# A nanobody against UPF0122 protein DEW35_01085

The target was UPF0122 protein DEW35_01085 from an Oscillospiraceae bacterium.

Target sequence: MAEKNLLLGSLNDVYGEFLSDKQRRIVSAYYDEDLSLAEIAENENITRQAVLDLIKRASAKLNGLEKKYGYLDKFLSLKALSEKVKSGDKTALRKMLDIIDDI

Starting nanobody, numbered sequentially along the chain: QVQLQESGGGLVQPGGSLRLSCAASGRISSIRAMSWFRQAPGKEREFVAVALRILGLRFYADSVQGRFTVSRDDAKNTVYLQMNSLKPEDTAVYYCAIRLSDDSAGGPRYWGQGTQVTVSA

A model of the two together, with the target as the first chain:
């Protein structure tokens, strides 16, 4: 879950406004705060299975939004390209500008 | 501590236009997101549009894409929703909501009380 946790937390940062308050809160609790399903279930006064089902549904929506918009991928690409510019790769600057123009 | 006031709702014929406004006041340093939701009778509240502070990104529900435009004026802490080509299925109570930049990613939305939009022949 560590690699999935990083991705879903980042997707929630970009697209979380599409989620209900409950969905966004529970995704953040699981992926950002590292609470267990049992702890979240207790805090929300629901079953552990209901927490898991909610996370699965929210994750599917976040992934669908990234498939449609691709903004997280663009942001990560910009970060990677900026490091190449700092290390002397001048062609990376053109690639960064192309990504920025597509936002 | 944070108060939201919507305005601009009303009755309009199909194909018509309305512009909603929502001003936020209170202890606000920076607003991460300014958004619109709507709720028709007997249905769940649904996302309509959001204007993010980051990169000036704006997102729309598929049902309103191309017809609605969200904008924000950070100097006035105000969000707008320009609604064009209105359809009867757009009839709902429209709520504005904000999230503060100082709150965590899972932090709460602050909600307005809503303004009625009715689209009927």
């Amino acid at each position: 879950m560590a690699e999935k946790n990083l991705l879903l937390g980042s997707l929630n940062d970009v697209y979380g406004e599409f989620l209900s308050d409950k969905q966004r809160r529970i995704v953040s609790a699981y992926y950002d705060e590292d609470l267990s399903l049992a702890e979240i279930a207790e805090n929300e006064n629901i079953t552990r299975q209901a927490v898991l089902d909610l996370i699965k549904r929210a994750s599917a929506k976040l992934n669908g939004l990234e498939k449609k918009y691709g903004y997280l991928d663009k942001f990560l690409s910009l970060k990677a390209l900026s490091e190449k510019v700092k290390s002397g790769d001048k062609t990376a600057l053109r690639k960064m500008l192309d990504i920025i123009d597509d936002i | 501590q944070v108060q939201l006031q919507e305005s601009g709702g009303g009755l309009v014929q199909p194909g018509g236009s309305l512009r909603l406004s929502c001003a936020a006041s209170g202890r606000i340093s920076s607003i991460r997101a300014m958004s619109w939701f709507r709720q028709a009778p007997g249905k769940e509240r649904e996302f309509v549009a959001v204007a993010l502070r980051i990169l000036g990104l704006r997102f729309y529900a598929d049902s309103v894409q191309g017809r609605f435009t969200v904008s924000r004026d950070d100097a006035k802490n105000t969000v707008y929703l320009q609604m064009n080509s209105l359809k009867p299925e757009d009839t709902a109570v429209y709520y504005c909501a904000i999230r503060l930049s100082d709150d965590s990613a899972g932090g709460p939305r602050y909600w307005g009380q809503g303004t009625q939009v009715t689209v009927s022949a």

Every structure here was a computer model, and every effect on binding was predicted from those models, not measured.

## The loops around target E17

Round 1 introduced S35D and L55K into the nanobody and scored far below the starting design. S35 in CDR1 had grazed target E17, and L55 in CDR2 had grazed target I103. The variant could not be placed reliably, perhaps because it set an acid beside an acid and a charge beside a hydrophobic residue.

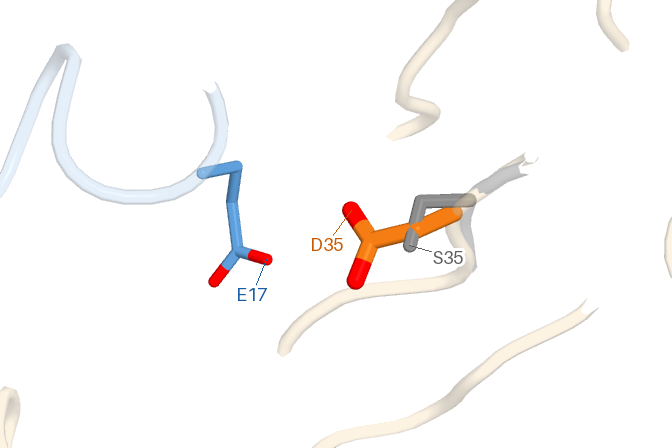
S35D near target E17, with the old side chain gray, the new one orange and the target blue. Here and below, any dashes link polar atoms that lie close in one sampled model; only those that persist from model to model count as bonds in the text.

Round 2 paired P108E with R109Y in CDR3, and the predicted effect was negative. R109 had formed salt bridges with target E17 and D21 and hydrogen bonds to the backbone of E17 and L19. Tyrosine managed only a hydrogen bond to E17, while E108 found no lasting partner. Losing the arginine's network was the likelier cost.

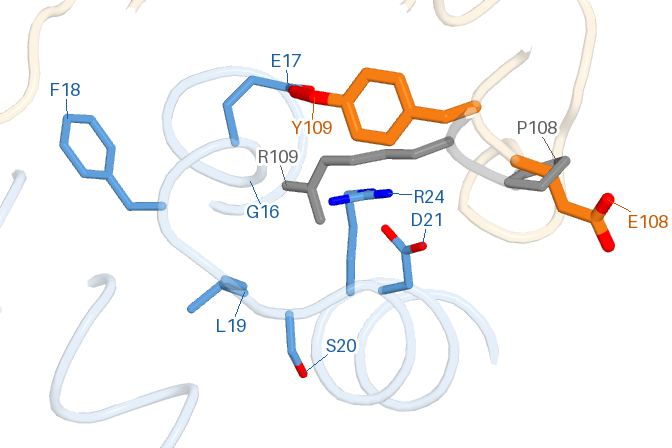
R109Y and P108E beside target residues G16 through D21 and R24.

## CDR2 and CDR3 on the target surface

In round 3, I54F and L57I in CDR2 scored above the starting design. I54 had made no consistent contact, whereas F54 lay against target V14 and F75. Position 57 kept its contact with target Y71, and nanobody A105 gained one with target D13. The ring's reach into a hydrophobic patch plausibly explained the gain, though neither mutation was tested alone. This design became the incumbent.

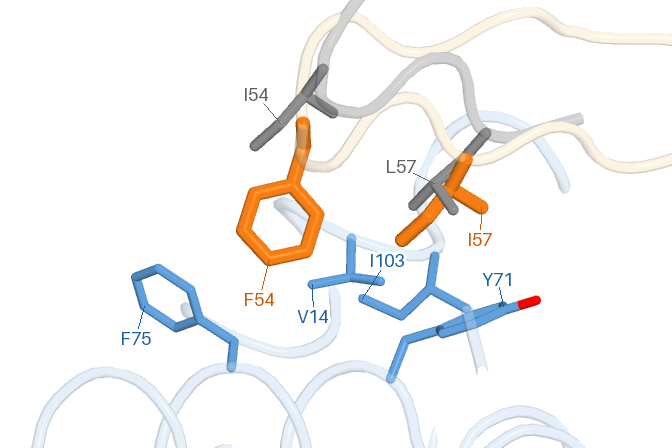
L57I and I54F with target V14, Y71, F75 and I103.

L52D and R99K, in round 4, had a strongly negative predicted effect. L52 in CDR2 had brushed target V14 and E17, while R99 in CDR3 had bridged to E17 and rested against target R24. No dependable pose emerged. Aspartate may have repelled E17, and lysine, although still positive, lacks arginine's broad hydrogen-bonding head.

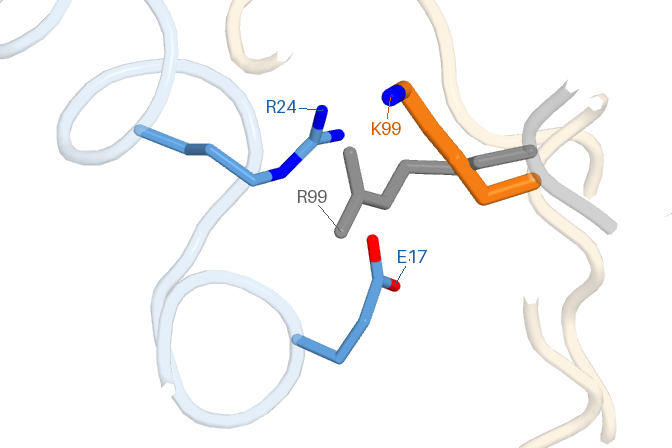
R99K with target E17 and R24.

Round 5 combined I57Y with A105L and scored well below the incumbent. Y57 still lay on target Y71, adding a hydrogen bond to its backbone and a contact with target I103. L105 kept alanine's contact with target D13 and its backbone hydrogen bond to R24. These contacts did not account for the drop.

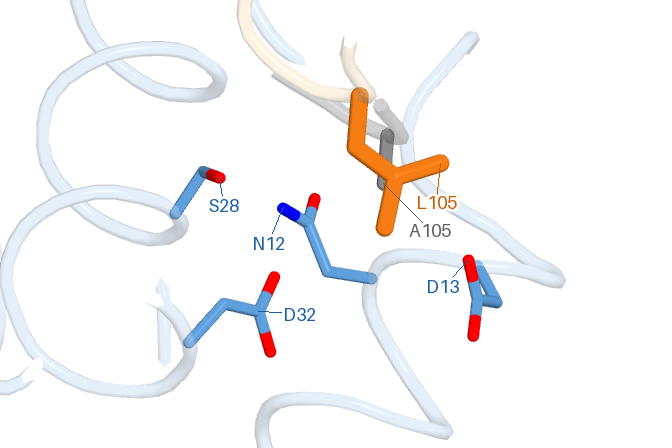
A105L with target N12, D13, S28 and D32.

For L55F and G106V in round 6, the predicted effect was positive. L55 had rested on target F75, and phenylalanine covered both F75 and I103. In CDR3, G106 had only skimmed target R24, R25 and S28, whereas valine settled against the two arginines, whose long stems offer nonpolar surface.

Elsewhere, nanobody L52, I57 and R109 gained contacts with target E17, I103 and D21, respectively. Nanobody S35 lost a hydrogen bond to target E17, F54 left V14, and A105 loosened from D13. Better packing at either mutated site could have outweighed those losses. The new incumbent carried F54, F55, I57 and V106.

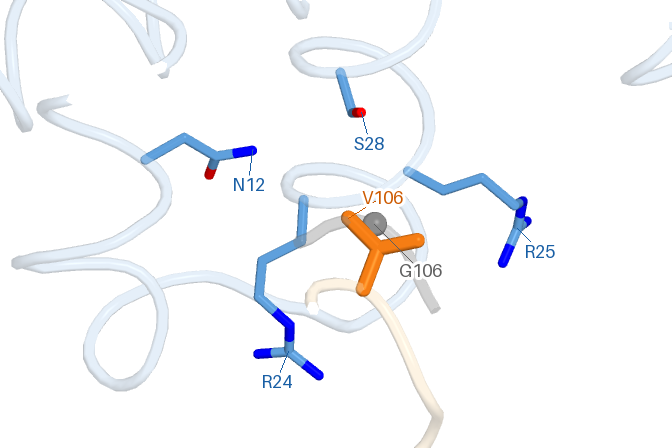
G106V with target N12, R24, R25 and S28.

## Target E17, D21 and R24 and their surroundings

Round 7 tried A105G with R109Y, which scored far below the incumbent. A105 had by then only a light touch on target D13 and R24, but R109 had been anchored to target E17, L19 and D21. The model gave no reliable pose. Since R109Y had retained one in round 2, the added flexibility of glycine or the changed background may have contributed.

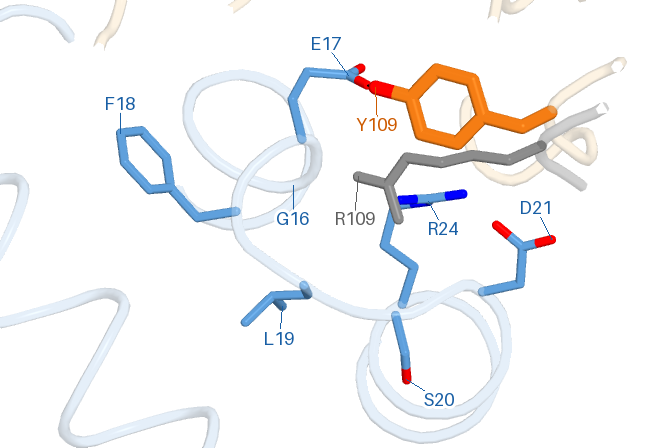
R109Y beside target G16 through D21 and R24.

The predicted effect of A33K with R99D, in round 8, was strongly negative. A33 in CDR1 had sat against target E17, the salt-bridge partner of R99. Lysine might have replaced the lost charge, but the complex could not be modelled with confidence. It may have been too bulky for alanine's space, while D99 would have faced a like charge.

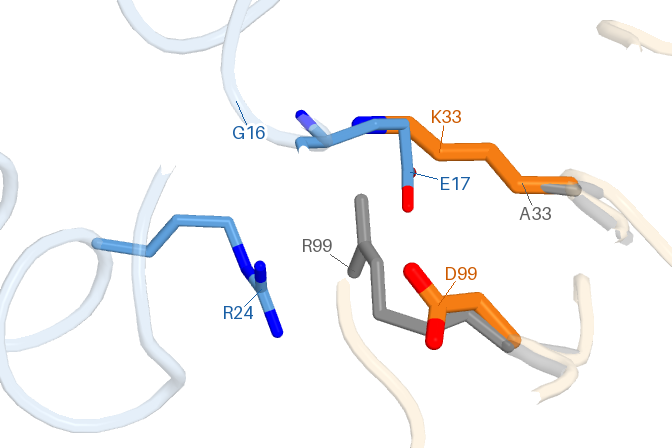
A33K and R99D, laid onto the earlier pose, with target G16, E17 and R24.

Round 9, V106I plus R109Y, also scored far below the incumbent and left the pose uncertain. Isoleucine added just one carbon to the valine that had lain on target R24 and R25. Tyrosine removed the charge pairing with target E17 and seemed the more disruptive change.

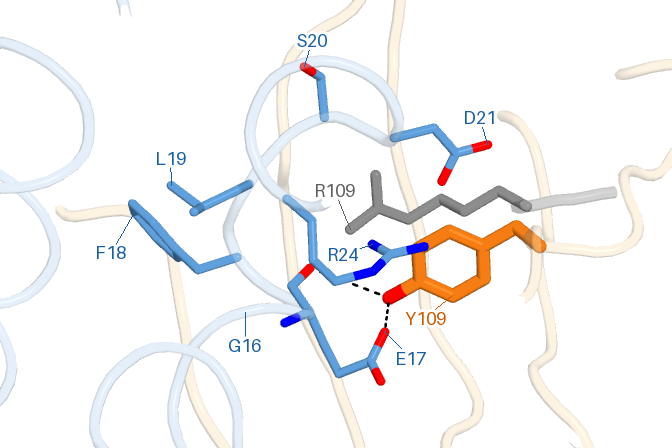
R109Y with target G16, E17, F18, L19, S20, D21 and R24.

In round 10, F59Y and R99D had a large negative predicted effect. F59 in CDR2 had nestled among target Y15, F18, Y69 and Y71, where an extra hydroxyl might be hard to accommodate. With no trustworthy pose, its effect could not be separated from the charge reversal beside target E17.

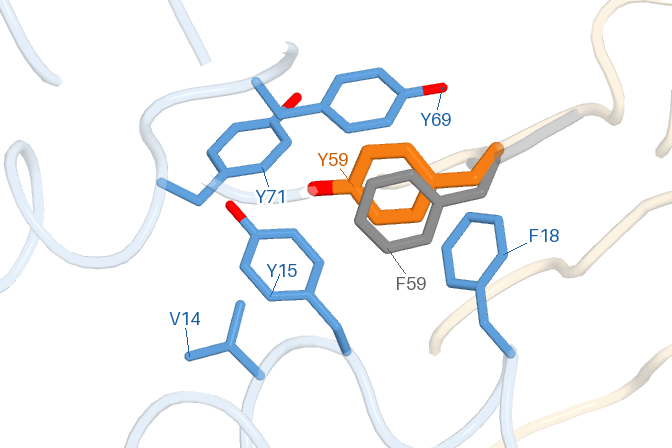
F59Y, laid onto the earlier pose, with target V14, Y15, F18, Y69 and Y71.

F55G and R109K put round 11 far below the incumbent, again without a settled pose. Glycine removed the ring that had covered target F75 and I103. Lysine kept the charge at 109, but probably could not engage the target's E17 side chain and nearby backbone together as arginine had.

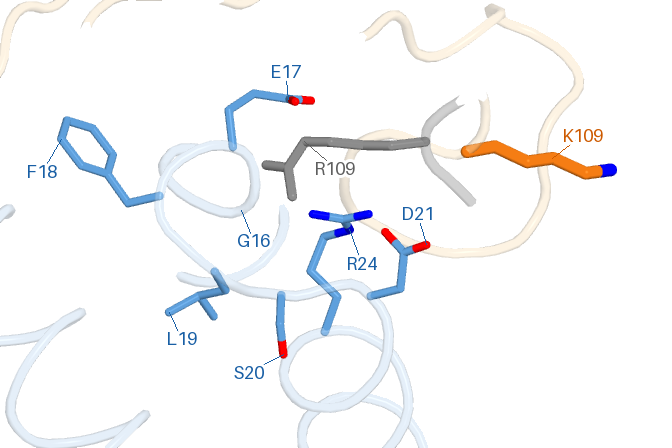
R109K, laid onto the earlier pose, beside target G16 through D21 and R24.

## CDR3 against target R24 and R25

Round 12 brought F54M and V106L, and scored below the incumbent. Methionine kept the contact with target F75, and leucine extended valine's footprint from target R24 and R25 to S28. No partner was lost, so the cause was unclear, although both new side chains were more flexible than the old ones.

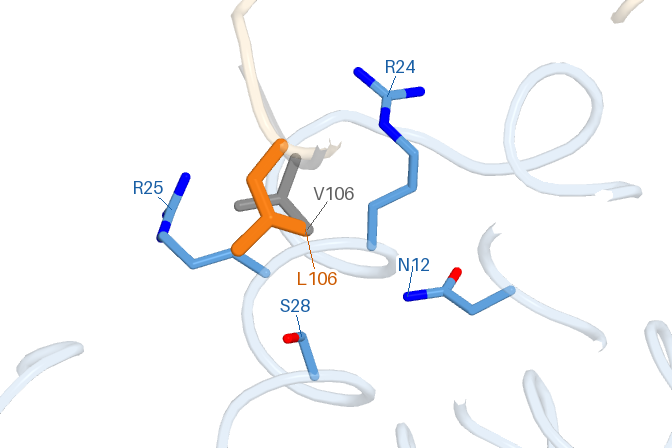
V106L with target N12, R24, R25 and S28.

With F55G and V106A in round 13, the predicted effect was sharply negative. G55 had no stable contact in place of those with target F75 and I103, and nanobody I57 also lost I103. A106 kept target R25 but no longer packed against R24. A regained salt bridge from nanobody R109 to target D21 apparently did not offset the lost packing.

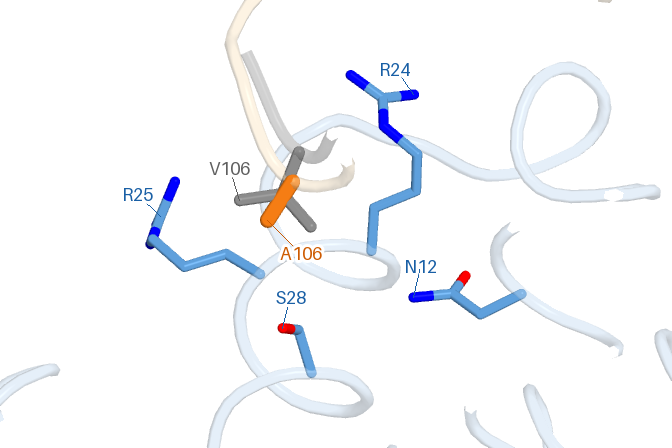
V106A with target N12, R24, R25 and S28.

Round 14 joined V106L to P108Q and scored far below the incumbent. This time leucine only brushed target R24, R25, S28 and E33, and glutamine lost proline's slight contact with target D21 and R24. Nanobody F47, I57 and Y60 gained contacts with target E17, F75 and Y69, respectively, while L52 lost E17. Since leucine had packed well in round 12, the proline may have been helping to shape the loop.

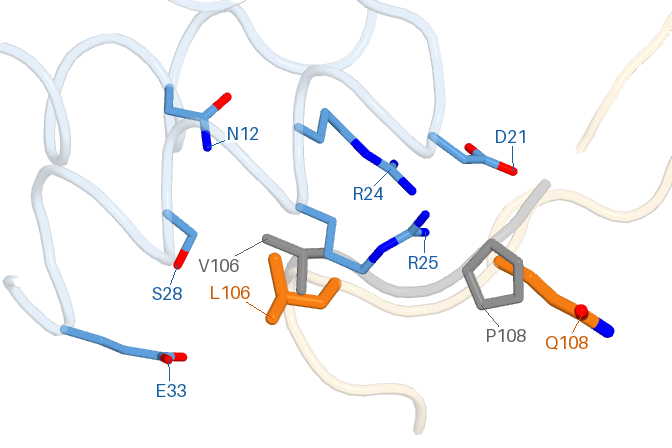
V106L and P108Q with target N12, D21, R24, R25, S28 and E33.

V106T and P108D gave round 15 a negative predicted effect. Threonine, valine's polar counterpart, made only glancing contact with target R24 and R25. D108 formed a salt bridge with R25 but also pressed against the like-charged target D21. Nanobody R109 regained its bridge to D21, and F47 replaced L52 against target E17. Looser packing and repulsion may have outweighed the new ion pairs.

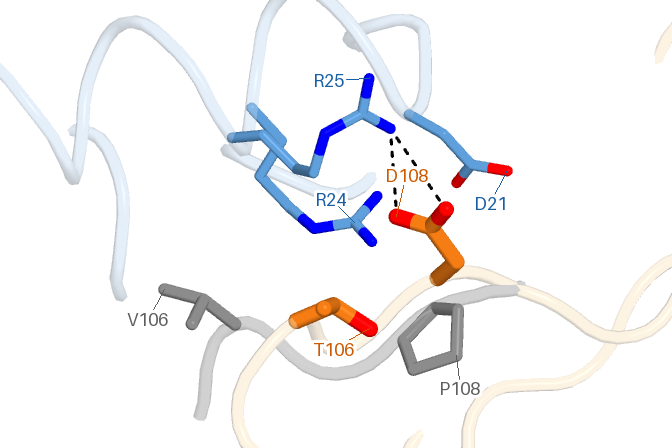
V106T and P108D with target D21, R24 and R25, the old binder laid onto the new pose.

In round 16, V106P with R109L scored far below the incumbent and yielded no credible pose. Leucine's side chain could supply none of arginine's bonds to target E17 and L19, and proline may have bent the loop away from target R24 and R25.

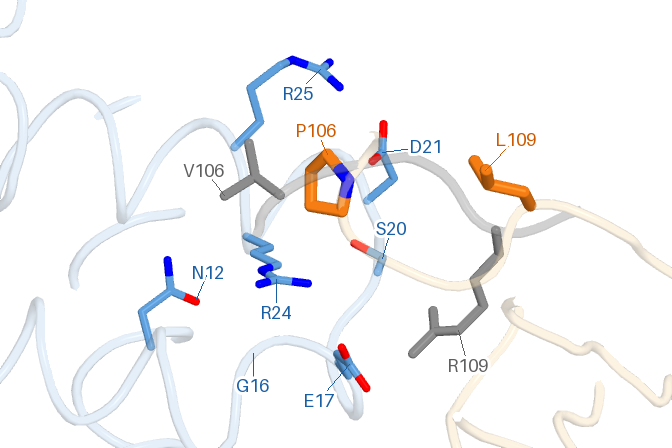
R109L and V106P with target N12, G16, E17, S20, D21, R24 and R25.

## The target's aromatic cluster

Round 17 tested F59W with R99K, and the predicted effect was strongly negative. Tryptophan may have been too large for phenylalanine's place among target Y15, F18, Y69 and Y71, and lysine may have held target E17 less well. The pose was unresolved, so both explanations remained tentative.

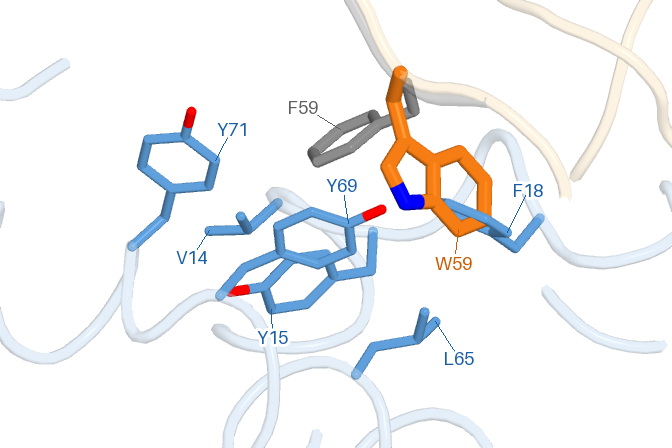
F59W, laid onto the earlier pose, with target V14, Y15, F18, L65, Y69 and Y71.

## The whole interface

The best design came from round 6 and carried I54F, L55F, L57I and G106V. It scored far above the start, and its interface was predicted with confidence.

Final nanobody: QVQLQESGGGLVQPGGSLRLSCAASGRISSIRAMSWFRQAPGKEREFVAVALRFFGIRFYADSVQGRFTVSRDDAKNTVYLQMNSLKPEDTAVYYCAIRLSDDSAVGPRYWGQGTQVTVSA

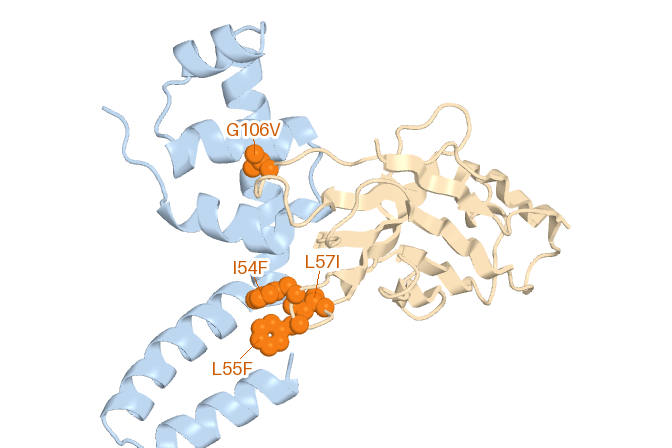
The final complex, with the target pale blue, the nanobody pale orange and the side chains that differ from the start as orange spheres.

The predictions favored arginines at nanobody positions 99 and 109, both paired with target E17 despite the nearby positive charge of target R24. Every variant replacing either scored lower, even with lysine, though each also carried a second mutation. Nanobody A33, V50 and L52 enclosed E17 with nonpolar side chains, and variants adding charges at 33, 35 or 52 fared poorly.

On the hydrophobic side, the models favored nanobody F54 and F55 against target F75, F55 and I57 against I103, and I57 against Y71. Nanobody F59 occupied the aromatic cluster, supported by framework F47 on target F18 and a salt bridge from framework D62 to target K68. In CDR3, they favored a compact valine at 106 against target R24 and R25, next to G107, with its backbone hydrogen bond to R24, and P108.

The predictions argued against glycine or lysine at 55, larger rings at 59, tyrosine at 57 combined with leucine at 105, and polar replacements at 106 or 108. All of these preferences came from paired mutations, and additional contacts were no guarantee of better predicted binding.